# Tuning a minibinder against histidinol-phosphatase

The target is histidinol-phosphatase from Eubacteriales: MKQGMADYHLHTTVSPDGMNTMEELCDAALEKGLEELAFTDHFEIYTPGFQGSKYSPLGKFTIPYLKQYRERFEQCQKEYGEKITLKSGIELGQPHLDPAFSQEVLRVMDFDFVLGSMHKVDDIDFSERDYTCEQNEALCRMNLENLYRLADEGDFDCLAHLDLIKRYAARQGQRVSLLDYPAELEVILKRLIERGKGIEINTSGVRQGMGEPIPAFEILSLYRKLGGEILTIGSDAHKAADLGADFDIACQMAKEAGFSALARYVRRRVSFCDL

The starting minibinder: SKEEVKENLEKLKELPEEDRKKMKEIFKELKEEYKAGKLKDFDQLKKSFLEKYDDKFGEGYKDGQKQLIGDLIQYLEMNKKEGDLESFFDLLDN

Folding the sequences together gives this model.
Amino acid sequence: MKQGMADYHLHTTVSPDGMNTMEELCDAALEKGLEELAFTDHFEIYTPGFQGSKYSPLGKFTIPYLKQYRERFEQCQKEYGEKITLKSGIELGQPHLDPAFSQEVLRVMDFDFVLGSMHKVDDIDFSERDYTCEQNEALCRMNLENLYRLADEGDFDCLAHLDLIKRYAARQGQRVSLLDYPAELEVILKRLIERGKGIEINTSGVRQGMGEPIPAFEILSLYRKLGGEILTIGSDAHKAADLGADFDIACQMAKEAGFSALARYVRRRVSFCDL
Amino acid sequence: SKEEVKENLEKLKELPEEDRKKMKEIFKELKEEYKAGKLKDFDQLKKSFLEKYDDKFGEGYKDGQKQLIGDLIQYLEMNKKEGDLESFFDLLDN
């Protein structure tokens, strides 16, 4: 792993599915030679009035939940802030569904970095959907429509794992690719660029059976070709062992797509570090 | 509330039979670790659950199932005294 790398997508015990405290992740980062971490724990936004699915969270995505995050971040910053650079972040799922509540969420603290993400369509998680030849086109079109709304309206800095849907389809033996919709992708990517938004290379694709980071290289390359310059790399680690995983692959992917720098953030302001 | 939590958790009974069996095994193993004094706080309880879930189902199986139980543990952490892990097991015993 290249010295001085930053991991801009990871989850702590503040997330329902995170295994390690912020302090444990700092220790792992120091052992691995990471220079910087952004703690981007989950916060999911639902359609107003959503009653839940059989797997929906039990109200964990509330303002008190974020105050717990803030308290733990402040504590970790006191203990580790002179040893490693720490950024306050959030993985804000579907913020376009409730813009007013999304703004309330983002006012809880002075976040350094905000990932915007899609984990759900019609409030149904990608992991809970059925992927069939009859339904896959409709799912892709709904995903793309929501990605455009997110790109057009969402308050975030970088769009996470843009074509994530492909992972869950593949787990059901189905090939789903947003690359089949190049005009829609181009419009989404142009809108991101117009609004000064970046994209993420998410290395979890390597370890979760996709054969490459997410998004697909062709999507990353198109973003760059259209003039996009803002790129972060994140492991999407839910446990310390995955922190910084496959960053050498992500860096090579970024260079091949034509990037010469990676983004870093302070209070929502971007700066660049040479690859 | 406790009642809302139990009502939402009853939806877990709609899981495939094989998934429910594996979940019961996980909860039994967690209870044994708790009785042995190996789990001291809610962070440790959640970590142990998540590790056992991945062992039983494989990483990336059904993220929503993991997140639901993780949410329950965090709800209890925010609403119960530190170290009151028995509240988790009481809730699951119905």
């Amino acid at each position: 792993m290249k010295q001085g790398m930053a991991d801009y997508h990871l989850h702590t015990t503040v997330s329902p599915d995170g295994m390690n405290t912020m302090e444990e992740l700092c220790d792992a980062a120091l052992e691995k030679g990471l220079e910087e971490l952004a703690f981007t724990d989950h916060f999911e936004i639902y359609t107003p009035g959503f009653q839940g699915s059989k797997y929906s969270p039990l109200g964990k995505f509330t303002i008190p939940y974020l105050k717990q995050y803030r308290e733990r971040f402040e504590q970790c910053q006191k203990e580790y802030g002179e040893k490693i650079t720490l950024k306050s972040g959030i993985e804000l799922g579907q913020p376009h569904l409730d813009p007013a509540f999304s703004q309330e969420v983002l006012r809880v603290m002075d976040f350094d970095f905000v990932l915007g993400s899609m984990h759900k369509v019609d409030d149904i998680d990608f992991s809970e959907r059925d992927y069939t030849c009859e339904q896959n086109e409709a799912l892709c079109r709904m995903n793309l429509e929501n990605l455009y709304r997110l790109a057009d309206e969402g308050d975030f800095d970088c769009l996470a794992h843009l074509d994530l849907i492909k992972r869950y389809a593949a787990r059901q033996g189905q090939r789903v690719s947003l690359l089949d919709y190049p005009a829609e992708l181009e419009v989404i990517l142009k809108r991101l660029i117009e609004r000064g938004k970046g994209i993420e290379i998410n290395t979890s694709g390597v370890r979760q059976g996709m054969g490459e980071p997410i998004p697909a290289f062709e999507i990353l390359s198109l973003y760059r070709k259209l003039g996009g310059e803002i790129l972060t790399i994140g492991s999407d680690a839910h446990k310390a062992a995955d922190l910084g995983a496959d960053f050498d692959i992500a860096c090579q992917m970024a260079k091949e797509a034509g990037f010469s720098a990676l983004a870093r953030y302070v209070r929502r302001r971007v700066s660049f570090c040479d690859l | 509330s406790k009642e809302e939590v139990k009502e939402n958790l009853e939806k877990l009974k709609e899981l495939p039979e094989e998934d429910r069996k594996k979940m019961k095994e996980i909860f039994k193993e967690l209870k044994e670790e708790y009785k042995a004094g190996k789990l001291k706080d809610f962070d440790q309880l959640k970590k142990s659950f998540l590790e056992k879930y991945d062992d039983k189902f494989g990483e990336g199986y059904k993220d929503g199932q993991k997140q639901l139980i993780g949410d329950l543990i965090q709800y209890l952490e925010m609403n119960k005294k530190e170290g009151d892990l028995e509240s988790f097991f009481d809730l699951l015993d119905n």

All structures and binding outcomes here are computed estimates, and none has been measured.

## Helix 3 and the target's T13–M19 loop

The first variant is L50→F + D54→S. In binder helix 3, L50 rests against target D17, G18 and M19, while D54 grazes M19. The predicted consequence is weakened binding. F50 trades G18 for target P16, and S54 has no lasting contact. The ring may fit this loop less well than leucine, though neither swap is tested alone. The starting design remains the template, the best design so far.

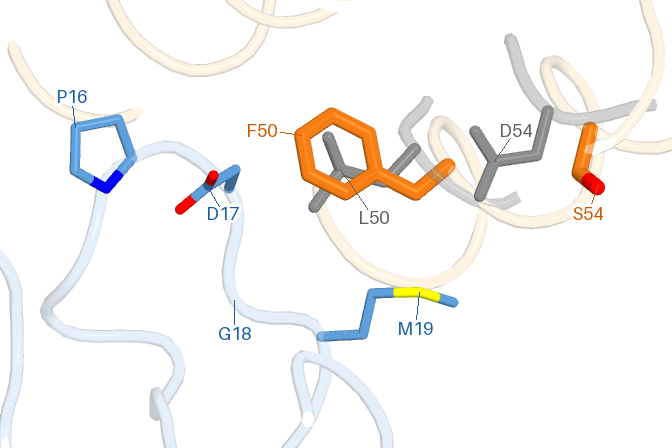
L50→F + D54→S beside target P16–M19, with old side chains gray, new ones orange and target residues blue. Each close-up shows one of several predicted models, with close polar atoms joined by dashes; only those that persist from model to model count as bonds in the text.

E51→N shortens and neutralizes a helix 3 side chain lying against target M19. On this prediction, binding would be about the same. N51 still meets M19, suggesting that the contact needs no charge. The template keeps E51.

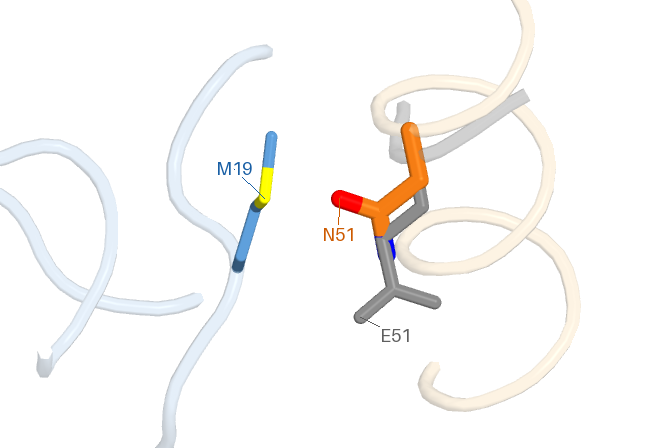
E51→N beside target M19.

I69→V + Q74→N trims two helix 4 residues. I69 has no steady target contact, while Q74 hydrogen-bonds to the target's V14 backbone and touches its K60. The result is predicted to grip more firmly and becomes the template. V69 stays off the interface, and N74 keeps the hydrogen bond without touching K60. A shorter amide may be easier to hold in place, but either swap could be responsible.

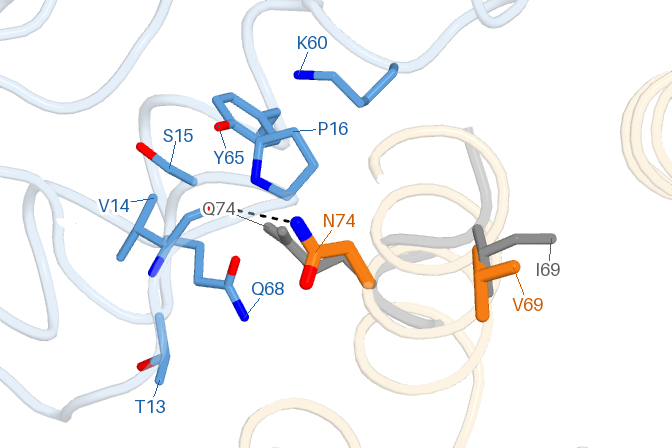
I69→V + Q74→N with target T13–P16, K60, Y65 and Q68.

K46→Y + L68→Y replaces a helix 3 lysine that hydrogen-bonds to the backbone of target T13 and S15, and a helix 4 leucine against target Y55. Introduce both and you get a steep decline in predicted binding. No reliable bound arrangement emerges, so new contacts cannot be read. Tyrosine probably cannot mimic an ammonium group donating to several backbone carbonyls, though Y68 may also contribute.

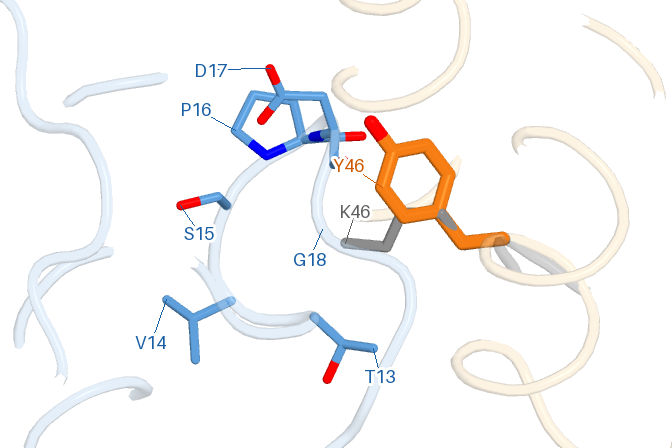
K46→Y laid onto the earlier design's pose, beside target T13–G18.

In L50→Q + D63→T, the leucine covers target D17–M19, while helix 4's D63 hydrogen-bonds to target Y168 and pairs with target R171. Modelled binding is greatly weakened. Q50 bonds to the target's P16 backbone and still touches D17 and M19, T63 turns to target D125 and S127, and binder K46 loses its bond to target S15. The new hydrogen bonds apparently do not repay those lost.

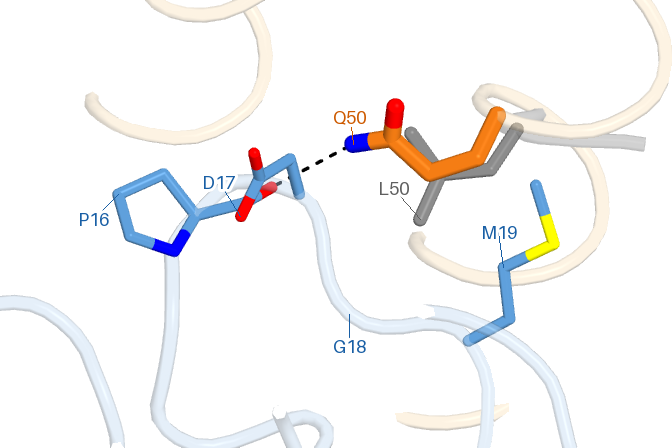
L50→Q beside target P16–M19.

## Helices 1 and 4

G64→D + N74→F alters helix 4, where G64 skims target Y55 and S127 and N74 bonds to the target's V14 backbone. By this prediction, binding would be weaker. D64 meets Y55 but also the negatively charged target E128, and F74 gives up the hydrogen bond to lean on target Y65. Charge repulsion and the missing bond are both plausible costs.

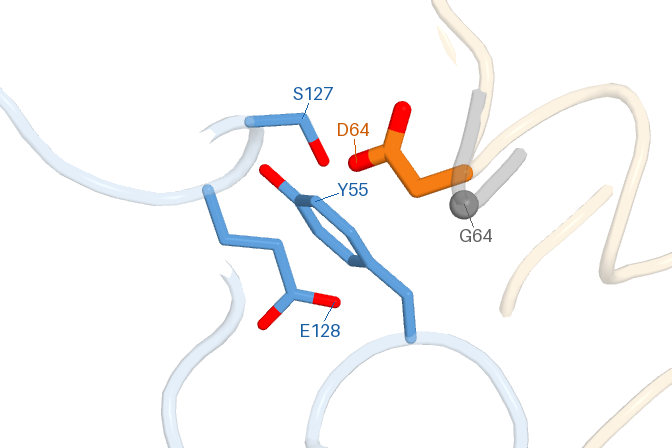
G64→D among target Y55, S127 and E128.

E10→K reverses a charge in helix 1, at a position with no stable target contact. It yields a binder expected to hold more firmly, which becomes the template. K10 has no stable contact either, although neighboring K11 gains a hydrogen bond to the target's K54 backbone. The effect may be indirect, and the contacts do not settle it.

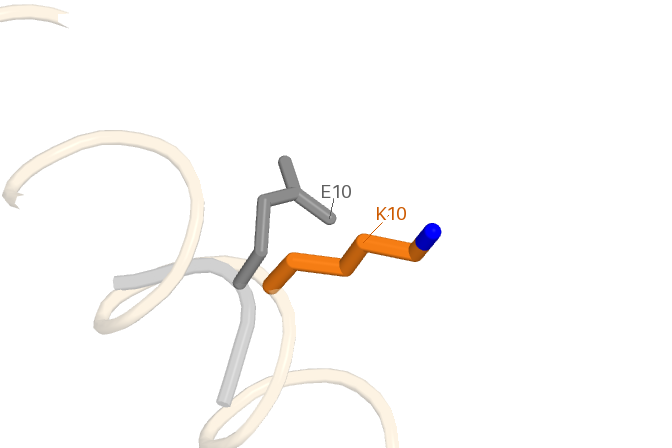
E10→K, with no target residue close enough to draw.

N8→V + Q67→K replaces a helix 1 amide against target L58 and a helix 4 amide against target Y55. Introduce these and computed binding improves, so both join the template. V8 covers target P57 and L58, and K67 forms a salt bridge with target D17. A nonpolar group on a nonpolar patch and a pair of opposite charges could each help, but their shares are unknown.

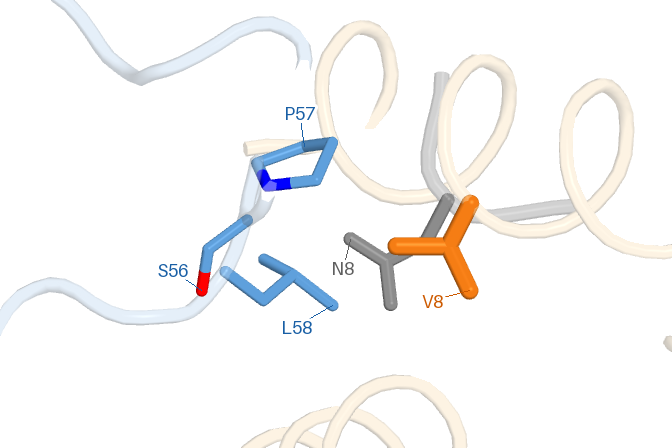
N8→V beside target S56, P57 and L58.

Q65→H + D71→E changes helix 4, where Q65 brushes target E128 and D71 hydrogen-bonds to target S56 and touches L58. The predicted consequence is preserved binding, and the template stands. H65 has no steady partner. E71 keeps both contacts and adds target P16 and G59, but binder K67 loses its salt bridge, perhaps cancelling any gain.

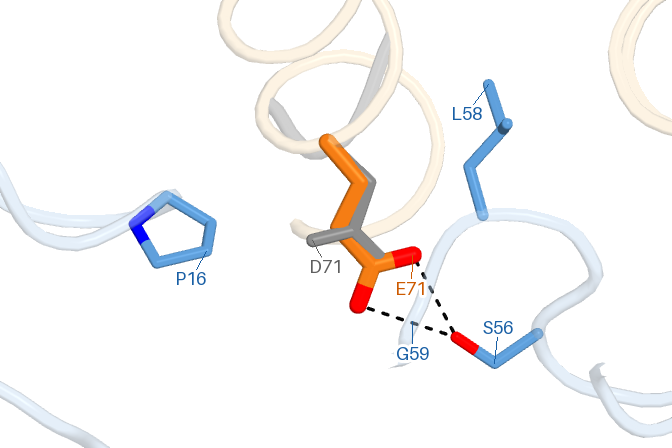
D71→E with target P16, S56, L58 and G59.

## Around target P16 and E128

E51→F + G70→Y puts rings where helix 3's E51 meets target M19 and helix 4's G70 just reaches target P16. The prediction is far weaker binding. F51 only grazes M19. Y70 bonds to the backbone of target T13 and S15, while binder K46 loses its hold on S15 and P16. The tyrosine may compete for the lysine's site, with F51 possibly adding to the cost.

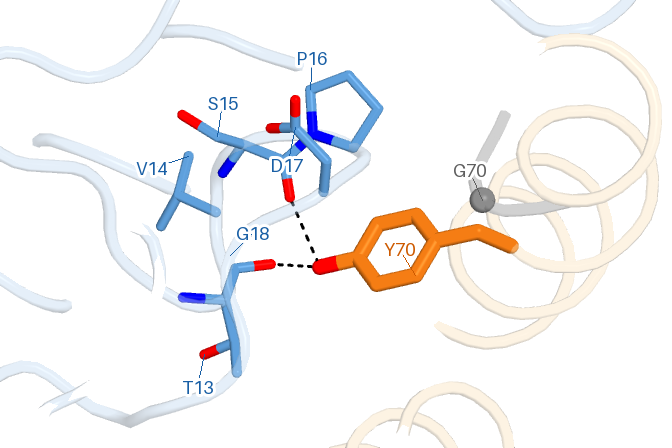
G70→Y beside target T13–G18.

G60→V + G64→S replaces a loop glycine whose backbone bonds to target R171 and the helix 4 glycine near target S127 and E128. This variant is modelled to grip about as firmly as the template and is not kept. V60 touches R171 without the hydrogen bond, while S64 gains one to E128, possibly an even trade.

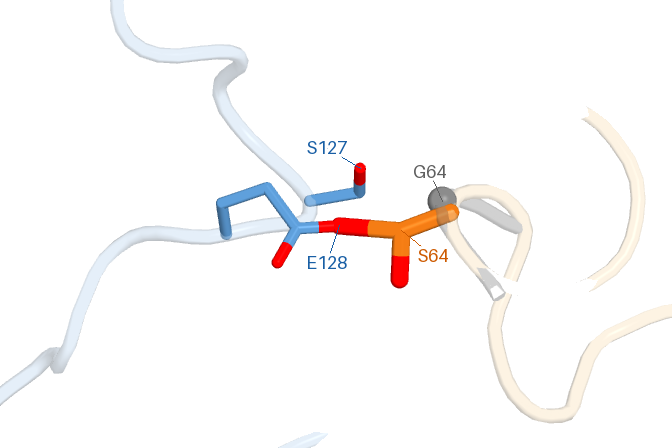
G64→S beside target S127 and E128.

V8→I + K46→Y enlarges the valine on target P57 and L58 and replaces the lysine holding target T13, S15 and P16. Make both swaps and predicted binding falls sharply, with no dependable pose to inspect. Both variants containing Y46 end this way, which points to that swap without isolating it.

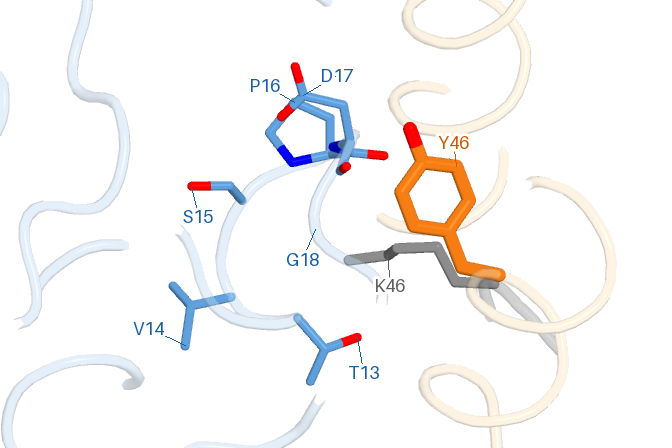
K46→Y overlaid on the earlier design's pose, with target T13–G18.

## The target's K54–L58 loop and M19

E4→I + K11→Y changes helix 1. E4 lies on target P57 and L58, while K11 bonds to the target's K54 backbone and lies along K54, Y55 and P57. The computed consequence is greatly weakened binding. I4 shifts to target K60, Y11 loses the hydrogen bond and Y55, and binder E7 and V8 lose their contacts with this loop. Together the swaps seem to unseat the helix.

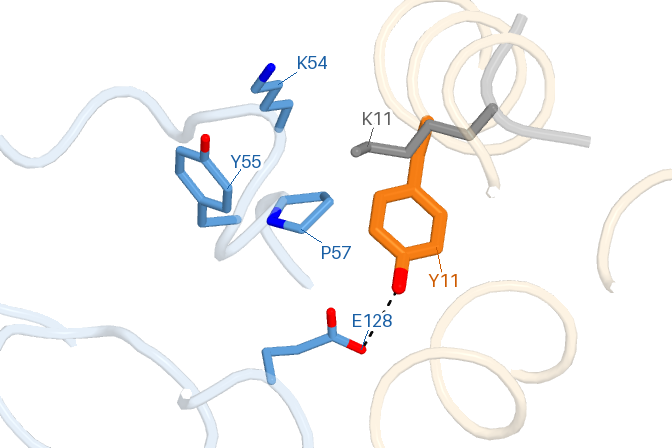
K11→Y with target K54, Y55, P57 and E128.

E51→Y changes only the helix 3 glutamate against target M19. On this prediction, binding would be weaker. Like F51 earlier, Y51 scarcely reaches M19. Since asparagine is tolerated here, the ring's shape is a likelier cause than the lost charge.

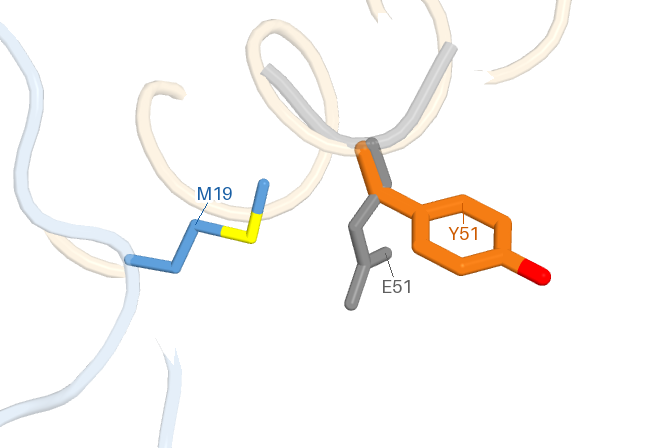
E51→Y beside target M19.

V8→A + L72→M alters two residues on target L58, in helices 1 and 4, with V8 also touching target P57. The resulting binder is expected to hold about as firmly, so the template stays. Both new side chains retain those contacts, suggesting that this patch accepts some variety in nonpolar partners.

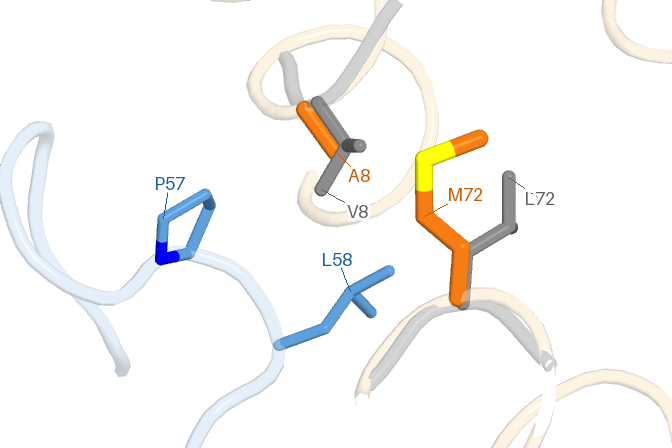
V8→A + L72→M beside target P57 and L58.

## Around target T13 and V14

V69→L + N74→A changes a helix 4 position off the interface and the amide bonded to the target's V14 backbone. Introduce the pair and predicted binding declines. Neither new residue makes a lasting target contact. As with F74, the missing hydrogen bond is a likely cost, though L69 cannot be excluded.

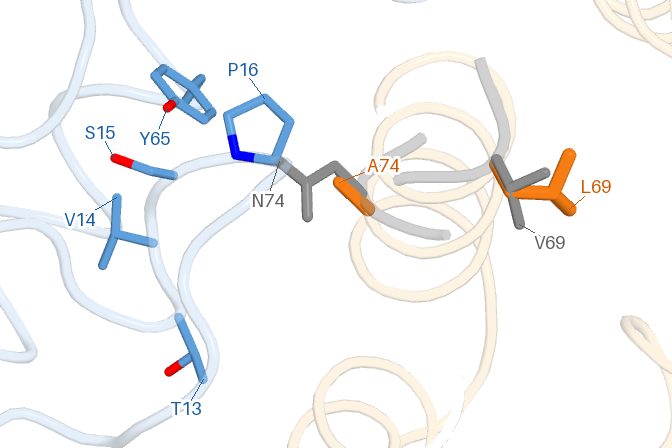
V69→L + N74→A with target T13–P16 and Y65.

D43→Y + D71→A removes two acids. Helix 3's D43 touches target T13 and T21 and pairs with target R72, while helix 4's D71 bonds to target S56 and touches L58. The modelled consequence is weakened binding. Y43 keeps T13 and bonds to target E24, and A71 rests on target P16 and K60. These contacts probably fail to replace the salt bridge and the S56 bond.

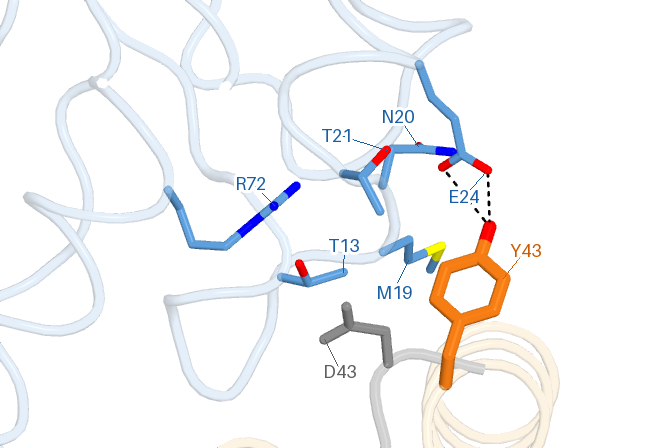
D43→Y with target T13, M19–T21, E24 and R72.

## The whole interface

The best design carries N8→V + E10→K + Q67→K + I69→V + Q74→N. It is predicted to bind far better than the start, with a confidently modelled interface.

Its sequence: SKEEVKEVLKKLKELPEEDRKKMKEIFKELKEEYKAGKLKDFDQLKKSFLEKYDDKFGEGYKDGQKKLVGDLINYLEMNKKEGDLESFFDLLDN

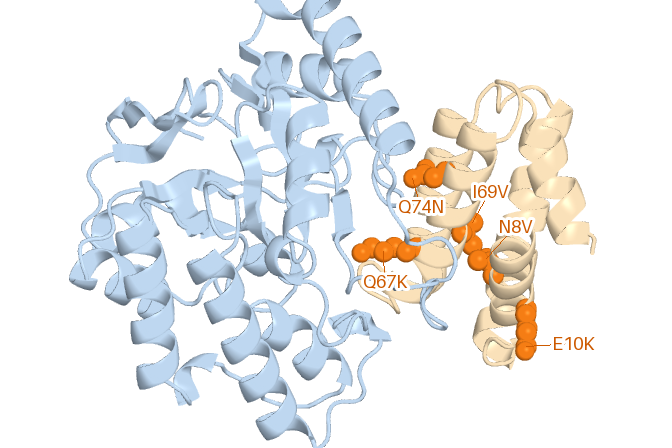
The final complex, with the target pale blue, the binder pale orange and side chains that differ from the start as orange spheres.

The predictions favor a binder that holds the target's T13–M19 loop with lysine at 46 and a small amide at 74 for backbone hydrogen bonds, leucine at 50 for packing, and lysine at 67 opposite target D17. Around that loop, they favor keeping acids at binder 43 and 77 for target R72, at 63 for target Y168 and R171, and at 71 for target S56. On the target's K54–L58 loop, they favor a small nonpolar residue at binder 8, leucine or methionine at 72, and lysine at 11, with another lysine just off the interface at 10.

Most of these preferences rest on paired swaps or modelled contacts alone. With that caution, the predictions favor avoiding aromatic rings at binder 11, 43, 46, 50, 51, 70 and 74, and avoiding an acid at 64 beside target E128.